A binder for this site on a SnoaL-like domain-containing protein from Hyphomicrobiales has to satisfy two kinds of chemistry at once. Exposed valines and a leucine offer a greasy surface to bury, while next to them lie aspartates and other polar groups that are costly to pull away from water.

The target sequence: MDLPDIVNMYFDADSCNDTDALSETFAPDAVVEDEGARHQGVVAILRWWVAAKKAASYVAEPLESTVDGDKALVRAKVSGRFPGSPVTLTYSFTIKDGRIARLEIQ

The starting design, a 69-residue minibinder: NRSELERMGATAEERREILTIRIDHNRDMIREAREALARAGGEDARRIRARLRDLHRRLARNKRELAAV

Backbone model:
Amino acid sequence: MDLPDIVNMYFDADSCNDTDALSETFAPDAVVEDEGARHQGVVAILRWWVAAKKAASYVAEPLESTVDGDKALVRAKVSGRFPGSPVTLTYSFTIKDGRIARLEIQ
Amino acid sequence: NRSELERMGATAEERREILTIRIDHNRDMIREAREALARAGGEDARRIRARLRDLHRRLARNKRELAAV
Repeated sequence: MDLPDIVNMYFDADSCNDTDALSETFAPDAVVEDEGARHQGVVAILRWWVAAKKAASYVAEPLESTVDGDKALVRAKVSGRFPGSPVTLTYSFTIKDGRIARLEIQ
Repeated sequence: NRSELERMGATAEERREILTIRIDHNRDMIREAREALARAGGEDARRIRARLRDLHRRLARNKRELAAV
């Protein structure tokens, strides 16, 4: 699977529960959209990420990807403490200047 | 120069919030790892101890950075 470096860094930080590395993958004004909610800026994104880990103890495993310009779509198997686990979700990354400008999980 | 000082202050407050979130998360992971260690043996226990050492290093670093903000 051939992913942009910053997307690899995101999933590596996620798998290691590394908030330091995770926060560095995002642009200062980045946006995450997940479960119908929007999180803007690094503080809000970190709060979202920590809350999701605490609630579900999830593990995300990338399965396949499509890269087109500044966008990367990654299908990932997400397992954790939630009803219906595991599920396959699509992570849609928009990359600007080597940082994640937007992440949408559907 | 007042404007620059205000931006530096807002940046410091944001940095404090980020570091506080990191520290709280580090503490949670340490607690969970200690609970897992209490039930582990052999190779699993060695792996969890290594993770605990890493988590404590991260916690100490983030605490130092917060104090320096």

All structures here are predicted, and every effect on binding is a computed judgment of the modelled interface, not a measurement.

At the start, the binder's second helix lays Glu17, Ile18 and Ile21 across target Val42, Val43, Leu46 and Arg47. Farther along that helix, Arg22 meets target Asp20 and Ser23, His25 rests against Thr19, Trp49 and Val50, and Met29 touches Asn17. The third helix sends Arg58, Arg61 and Asn62 toward the target's Asn17 to Asp20 stretch. Each candidate is built on the incumbent, the best design so far.

The first candidate, E14L/H25T, changes binder Glu14, which grazes target Val43, and His25, which lies against Thr19, Trp49 and Val50. Computed binding goes down. Leu14 still only brushes Val43, while Thr25 keeps Thr19 alone. The shorter reach of threonine is a plausible cause, though the two substitutions are not separated here.

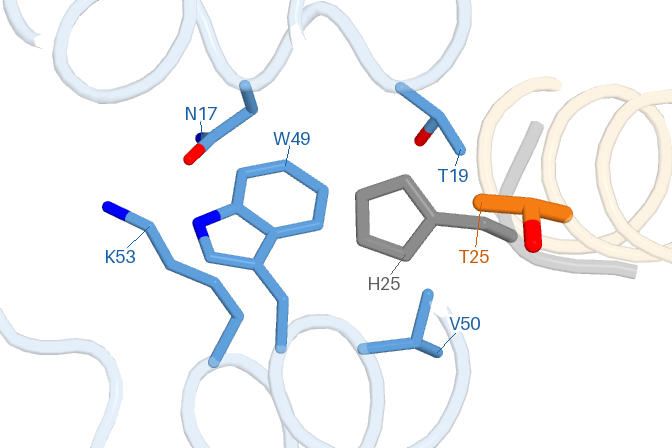
H25T near target Asn17, Thr19, Trp49, Val50 and Lys53, with the old side chain gray, the new one orange and target residues blue. The close-ups each come from a single predicted structure, whose polar contacts are dashed; some don't hold up in repeat predictions, and the text doesn't count them.

I18Y puts an aromatic ring in place of the binder isoleucine that nestles among target Val42, Val43 and Leu46. The modelled interaction gets weaker. Tyr18 hydrogen-bonds to target Ser23 but leaves Val42, and binder Arg22 loses its own bond to Ser23. Despite new contacts from binder Met8 and Ile21, the tyrosine seems to crowd its polar neighbor.

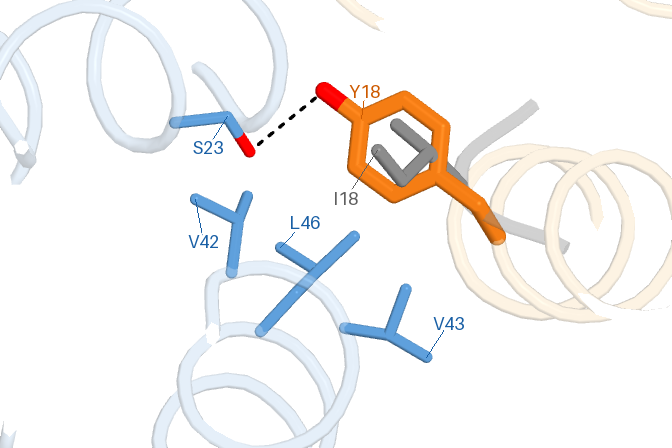
I18Y with target Ser23, Val42, Val43 and Leu46.

Binder Ile21 sits against target Leu46 and Arg47, and I21T makes it smaller and more polar. This candidate is predicted to bind far worse. The binder can no longer be placed reliably on the target, so there are no new contacts to interpret. Isoleucine's hydrocarbon bulk probably anchors the helix.

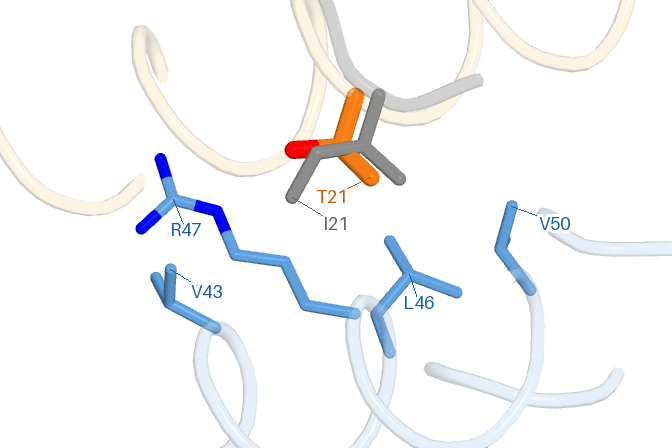
I21T beside target Val43, Leu46, Arg47 and Val50.

E17Y/R22Y replaces binder Glu17, which touches target Val43, and Arg22, which forms a salt bridge with Asp20 and a hydrogen bond with Ser23. The calculation disfavors the pair. Tyr17 adds a hydrogen bond to target Arg47, and Tyr22 meets Thr19, Asp20 and Leu46 while still bonding to Ser23. However, the salt bridge is gone, binder Ile18 leaves Val42, and binder Glu4 approaches the like-charged target Glu24. Any of these could outweigh the gains.

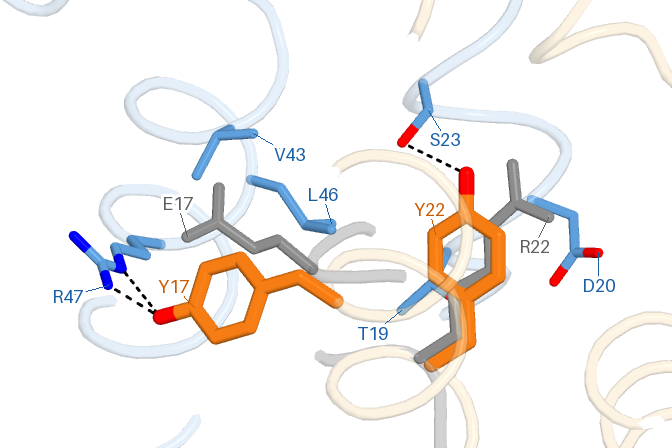
E17Y/R22Y amid target Thr19, Asp20, Ser23, Val43, Leu46 and Arg47.

R22E reverses the charge of the binder arginine paired with target Asp20. Computed binding stays about level, and the incumbent remains. Glu22 touches target Thr19 and hydrogen-bonds to the backbone of Asp20, which may compensate for putting two carboxylates close together.

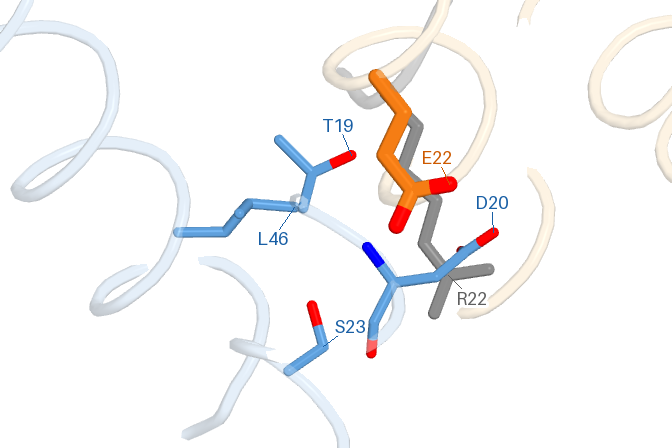
R22E with target Thr19, Asp20, Ser23 and Leu46.

With M29H, the binder methionine resting on target Asn17 becomes a histidine. The substitution is predicted to diminish binding. His29 still touches Asn17, and binder His25 gains a hydrogen bond to that residue's backbone, so the contacts do not explain the decline.

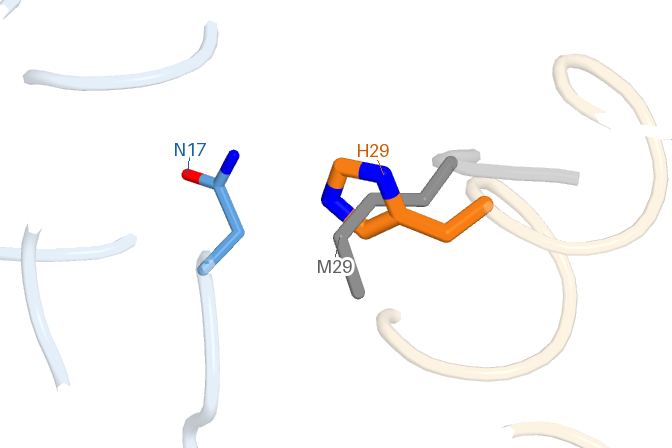
M29H next to target Asn17.

E17R swaps negative for positive where binder Glu17 lies on target Val43. The modelled interaction is essentially unchanged, and the substitution is not kept. Arg17 retains Val43 while coming close to the similarly charged target Arg47. Perhaps the side chain's hydrocarbon stem matters more here than the charge at its tip.

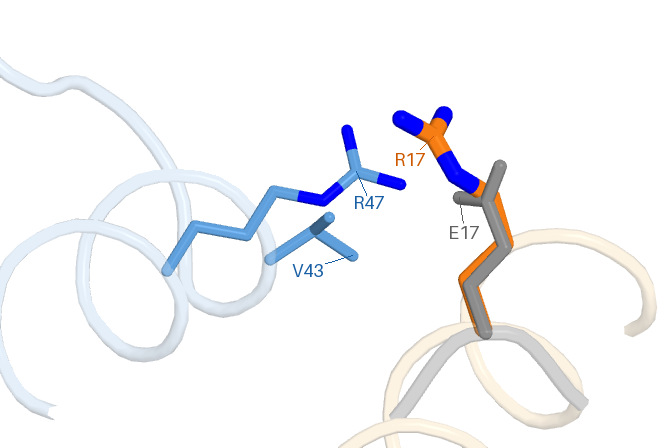
E17R alongside target Val43 and Arg47.

I21E/R22K alters adjacent binder residues: Ile21, against target Leu46 and Arg47, and Arg22, against Asp20 and Ser23. Computed binding goes down sharply, and no dependable bound arrangement emerges. The earlier I21T result casts suspicion on Glu21, since burying a carboxylate against leucine is expensive, but this pair cannot assign the blame.

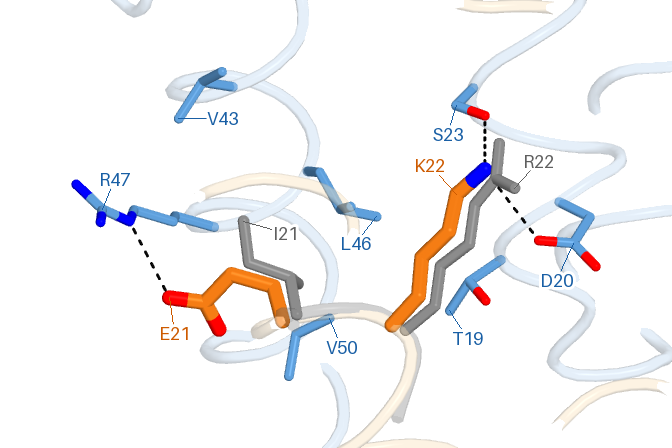
I21E/R22K with target Thr19, Asp20, Ser23, Val43, Leu46, Arg47 and Val50.

I21Y/R61V enlarges that same isoleucine over target Leu46 and Arg47 and removes the third-helix Arg61, a salt-bridge partner of target Asp20. The candidate is predicted to bind worse. Tyr21 adds Val43, Val61 has no lasting contact, and the binder shifts. Its first helix gains target Glu24, Pro28 and Arg99, while Ile18 loses Leu46 and Met29 loses Asn17. Either an oversized ring or the missing charge could be responsible.

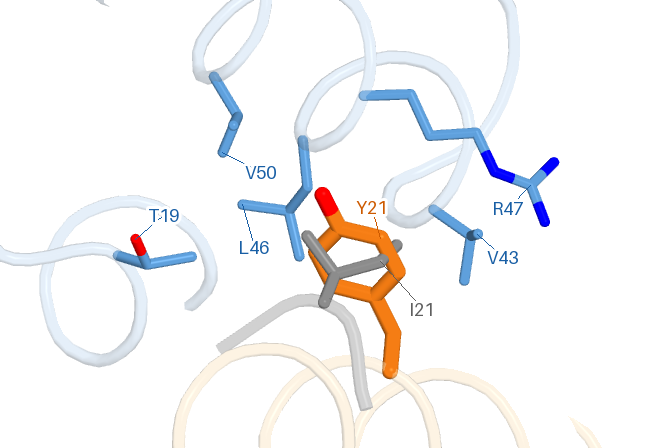
I21Y among target Thr19, Val43, Leu46, Arg47 and Val50.

In E14W, binder Glu14, which only skims target Val43, gives way to tryptophan. The modelled interaction weakens. Trp14 reaches target Pro28 and Val42, seemingly suitable partners for a large nonpolar ring, and the contacts leave the loss unexplained.

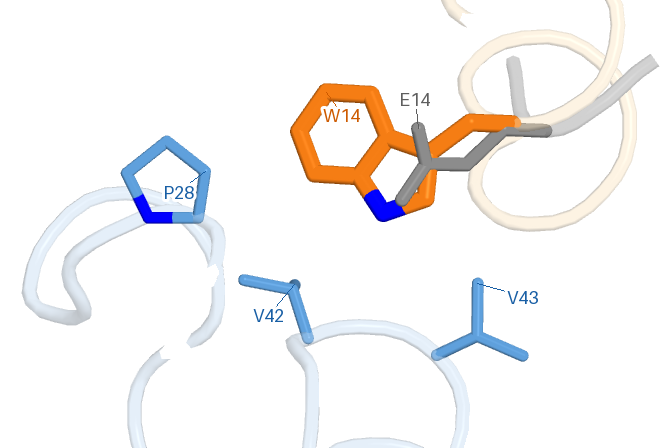
E14W near target Pro28, Val42 and Val43.

E17Q/R22K neutralizes binder Glu17, on target Val43, and puts lysine in place of Arg22, the partner of Asp20 and Ser23. Computed binding goes up, making this the new incumbent. Gln17 stays on Val43. Lys22 preserves the salt bridge and hydrogen bond while adding target Thr19 and Leu46, and binder Arg58 gains a salt bridge to Asp20. Lysine's slender stem and charged tip may suit this border between greasy and polar surfaces, although the credit belongs to the pair.

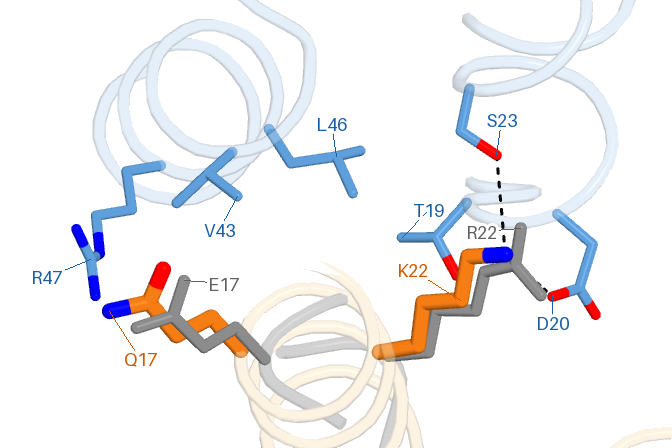
E17Q/R22K with target Thr19, Asp20, Ser23, Val43, Leu46 and Arg47.

K22L/D28E takes the new lysine away from target Thr19, Asp20, Ser23 and Leu46, and lengthens binder Asp28, which just reaches target Lys54. The calculation strongly disfavors it. Glu28 forms a salt bridge with Lys54, but Leu22 merely touches Thr19 and Asp20, and binder Arg58 loses its bridge to Asp20. The losses around that aspartate probably outweigh the new ion pair.

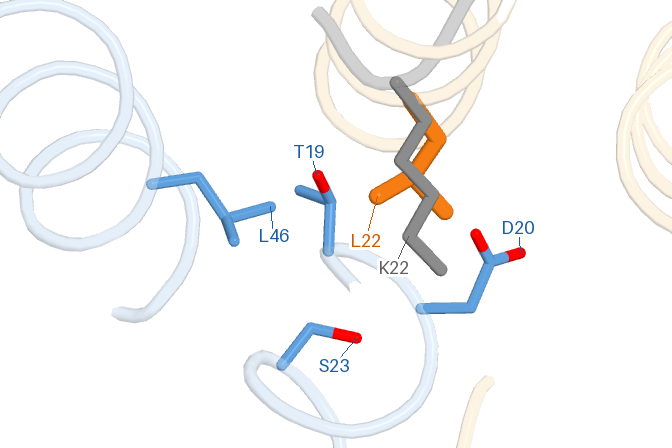
K22L beside target Thr19, Asp20, Ser23 and Leu46.

H25T now comes alone. In the incumbent, binder His25 hydrogen-bonds to target Asn17 and lies against Thr19, Trp49 and Val50. The modelled interaction gets much weaker. Thr25 bonds to Thr19 and touches Val50 but gives up Asn17 and Trp49, while binder Lys22 slips off Thr19 and Leu46. A short, branched side chain apparently cannot fill the space that the ring occupies.

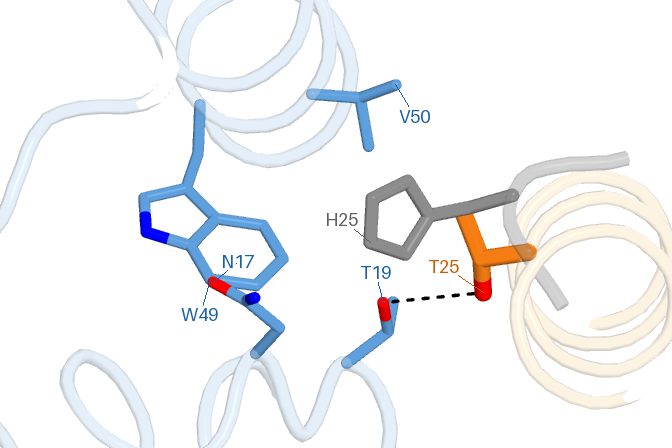
H25T with target Asn17, Thr19, Trp49 and Val50.

K22M offers a flexible but uncharged substitute for binder Lys22, whose tip engages target Asp20 and Ser23. It is predicted to diminish binding. Met22 keeps the contacts with Thr19, Asp20 and Leu46, but the salt bridge and hydrogen bond vanish, as does the bridge from binder Arg58 to Asp20. In this incumbent, those polar links seem to contribute something that shape alone does not.

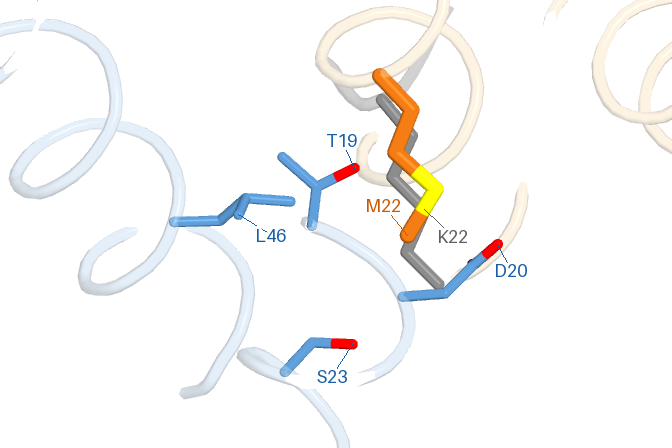
K22M against target Thr19, Asp20, Ser23 and Leu46.

E14L/R51V removes the charges of binder Glu14, now resting on target Val43, and third-helix Arg51, in glancing contact with Cys16 and Asn17. Computed binding falls. Leu14 gains no new partner, Val51 has no consistent one, and binder Arg58 trades its Asp20 bridge for closer contact with target Asp18. Losing positive charge near this acidic stretch may hurt, but neither substitution is tested alone.

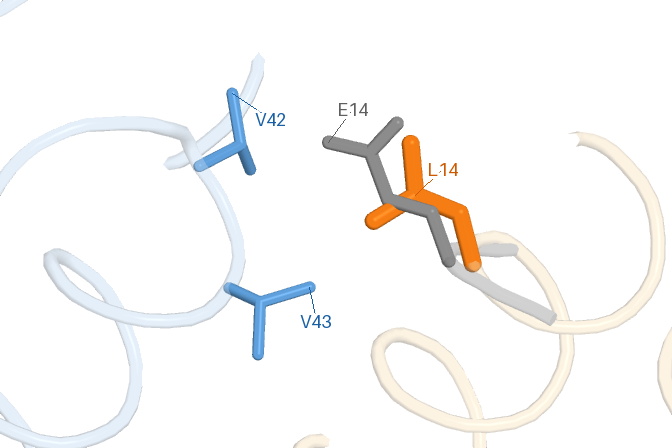
E14L by target Val42 and Val43.

Binder Arg58 forms salt bridges with target Asp18 and Asp20 in the incumbent, and R58I replaces it with a branched hydrocarbon. The result is predicted to bind worse. Ile58 scarcely reaches Asp20, and binder Lys22 loses Ser23 and Leu46. The aspartates likely need the length and charge that arginine supplies.

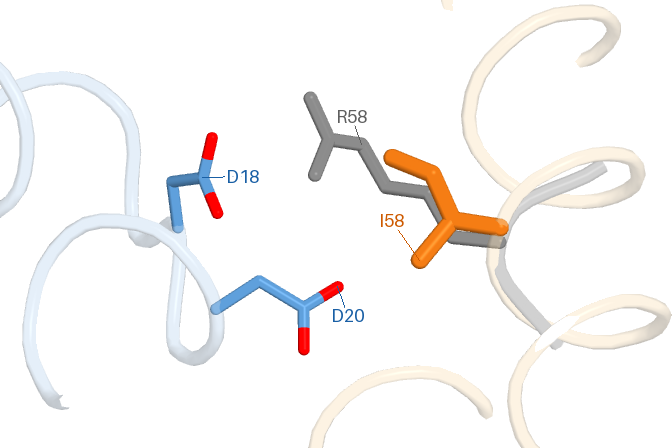
R58I facing target Asp18 and Asp20.

H25Y installs a larger ring where binder His25 meets target Asn17, Thr19, Trp49 and Val50. The substitution is predicted to boost binding and joins the incumbent. Tyr25 touches all those residues and extends to target Lys53 and Lys54. Aromatic rings sit well against the hydrocarbon stems of lysines, and the wider coverage seems to outweigh losing the histidine's hydrogen bond and binder Arg58's bridge to Asp20.

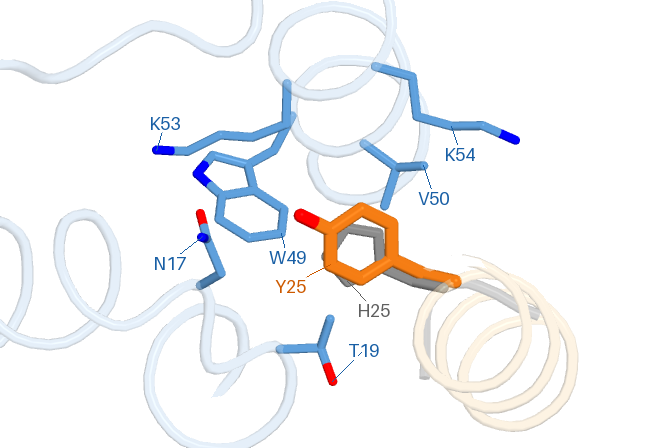
H25Y among target Asn17, Thr19, Trp49, Val50, Lys53 and Lys54.

A10L changes Ala10, in the loop between the binder's first two helices, which has no persistent contact with the target. The modelled interaction gets stronger, and Leu10 is carried forward. It settles on target Pro28 and Val42. The first helix also engages, with binder Glu4 and Met8 touching target Glu24 and Glu4 forming a salt bridge to Arg99. Since Trp14 reaches the same proline and valine without benefit, the gain probably depends on how the patch is covered, or on recruiting that helix.

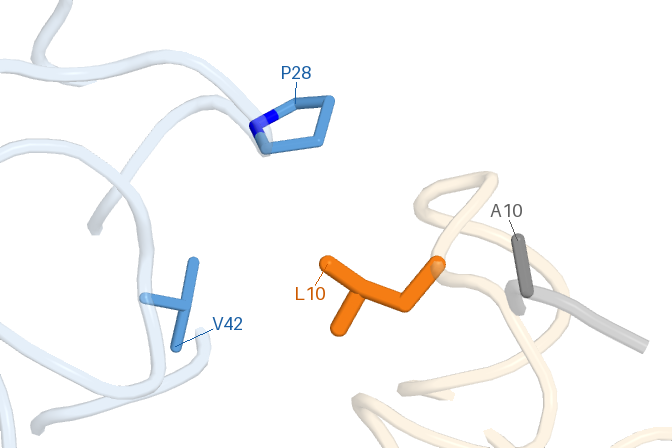
A10L with target Pro28 and Val42, the old binder laid onto the new pose.

K22M returns on this incumbent, where binder Lys22 still bonds to target Asp20 and Ser23 and touches Thr19 and Leu46. Computed binding hardly moves, so lysine stays. Met22 again keeps the nonpolar contacts and loses the polar bonds, and binder Glu65 ends up near the like-charged Asp20. The broader interface may now cushion the change, and binder Arg58 no longer has an Asp20 bridge to lose.

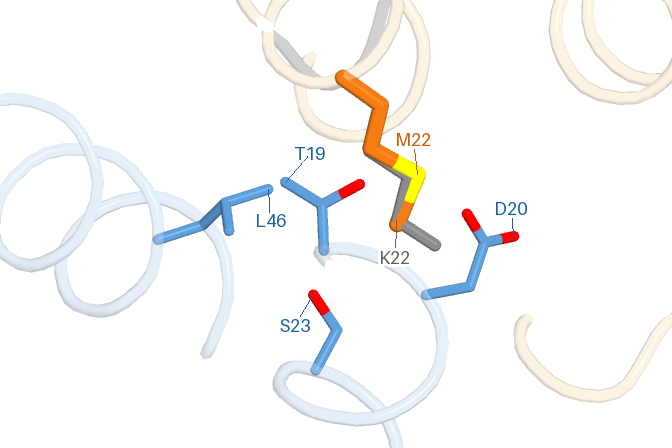
K22M near target Thr19, Asp20, Ser23 and Leu46.

The best design overall carries A10L/E17Q/R22K/H25Y. It is predicted to bind far better than the starting design, and its interface is modelled with confidence.

Its sequence: NRSELERMGLTAEERRQILTIKIDYNRDMIREAREALARAGGEDARRIRARLRDLHRRLARNKRELAAV

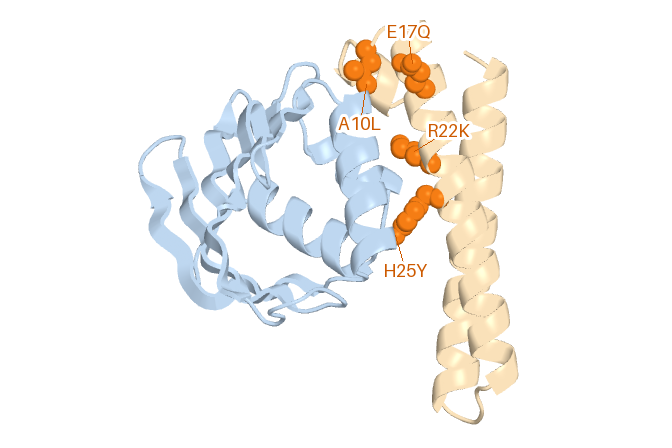
The whole final complex, with the target pale blue, the binder pale orange and the side chains changed by A10L/E17Q/R22K/H25Y as orange spheres.

For this target, the predictions favor a closely fitted hydrophobic center, with binder Ile18 and Ile21 covering target Val42, Val43, Leu46 and Arg47. On one side they favor an aromatic ring at binder position 25, tyrosine over histidine, spanning target Thr19, Trp49, Val50, Lys53 and Lys54. On the other they favor leucine at loop position 10, covering target Pro28 and Val42, with binder Glu4 and Met8 alongside target Glu24 and Arg99.

At the target's acidic edge, the favored design presents Arg58 to Asp18, and Lys22, Arg61 and Asn62 to Asp20. Lysine at binder position 22, adopted together with Gln17, combines nonpolar contact with polar bonds. Its charge is not an absolute requirement, since glutamate matches arginine in the starting design and methionine matches lysine once the interface has grown.

The calculations argue most strongly against threonine at binder positions 21 and 25. They also disfavor tyrosine at 18, tryptophan at 14, histidine at 29 and isoleucine at 58. Extra contact alone does not ensure better predicted binding: the favored additions extend the interface while leaving the central isoleucines seated and the target's aspartates paired.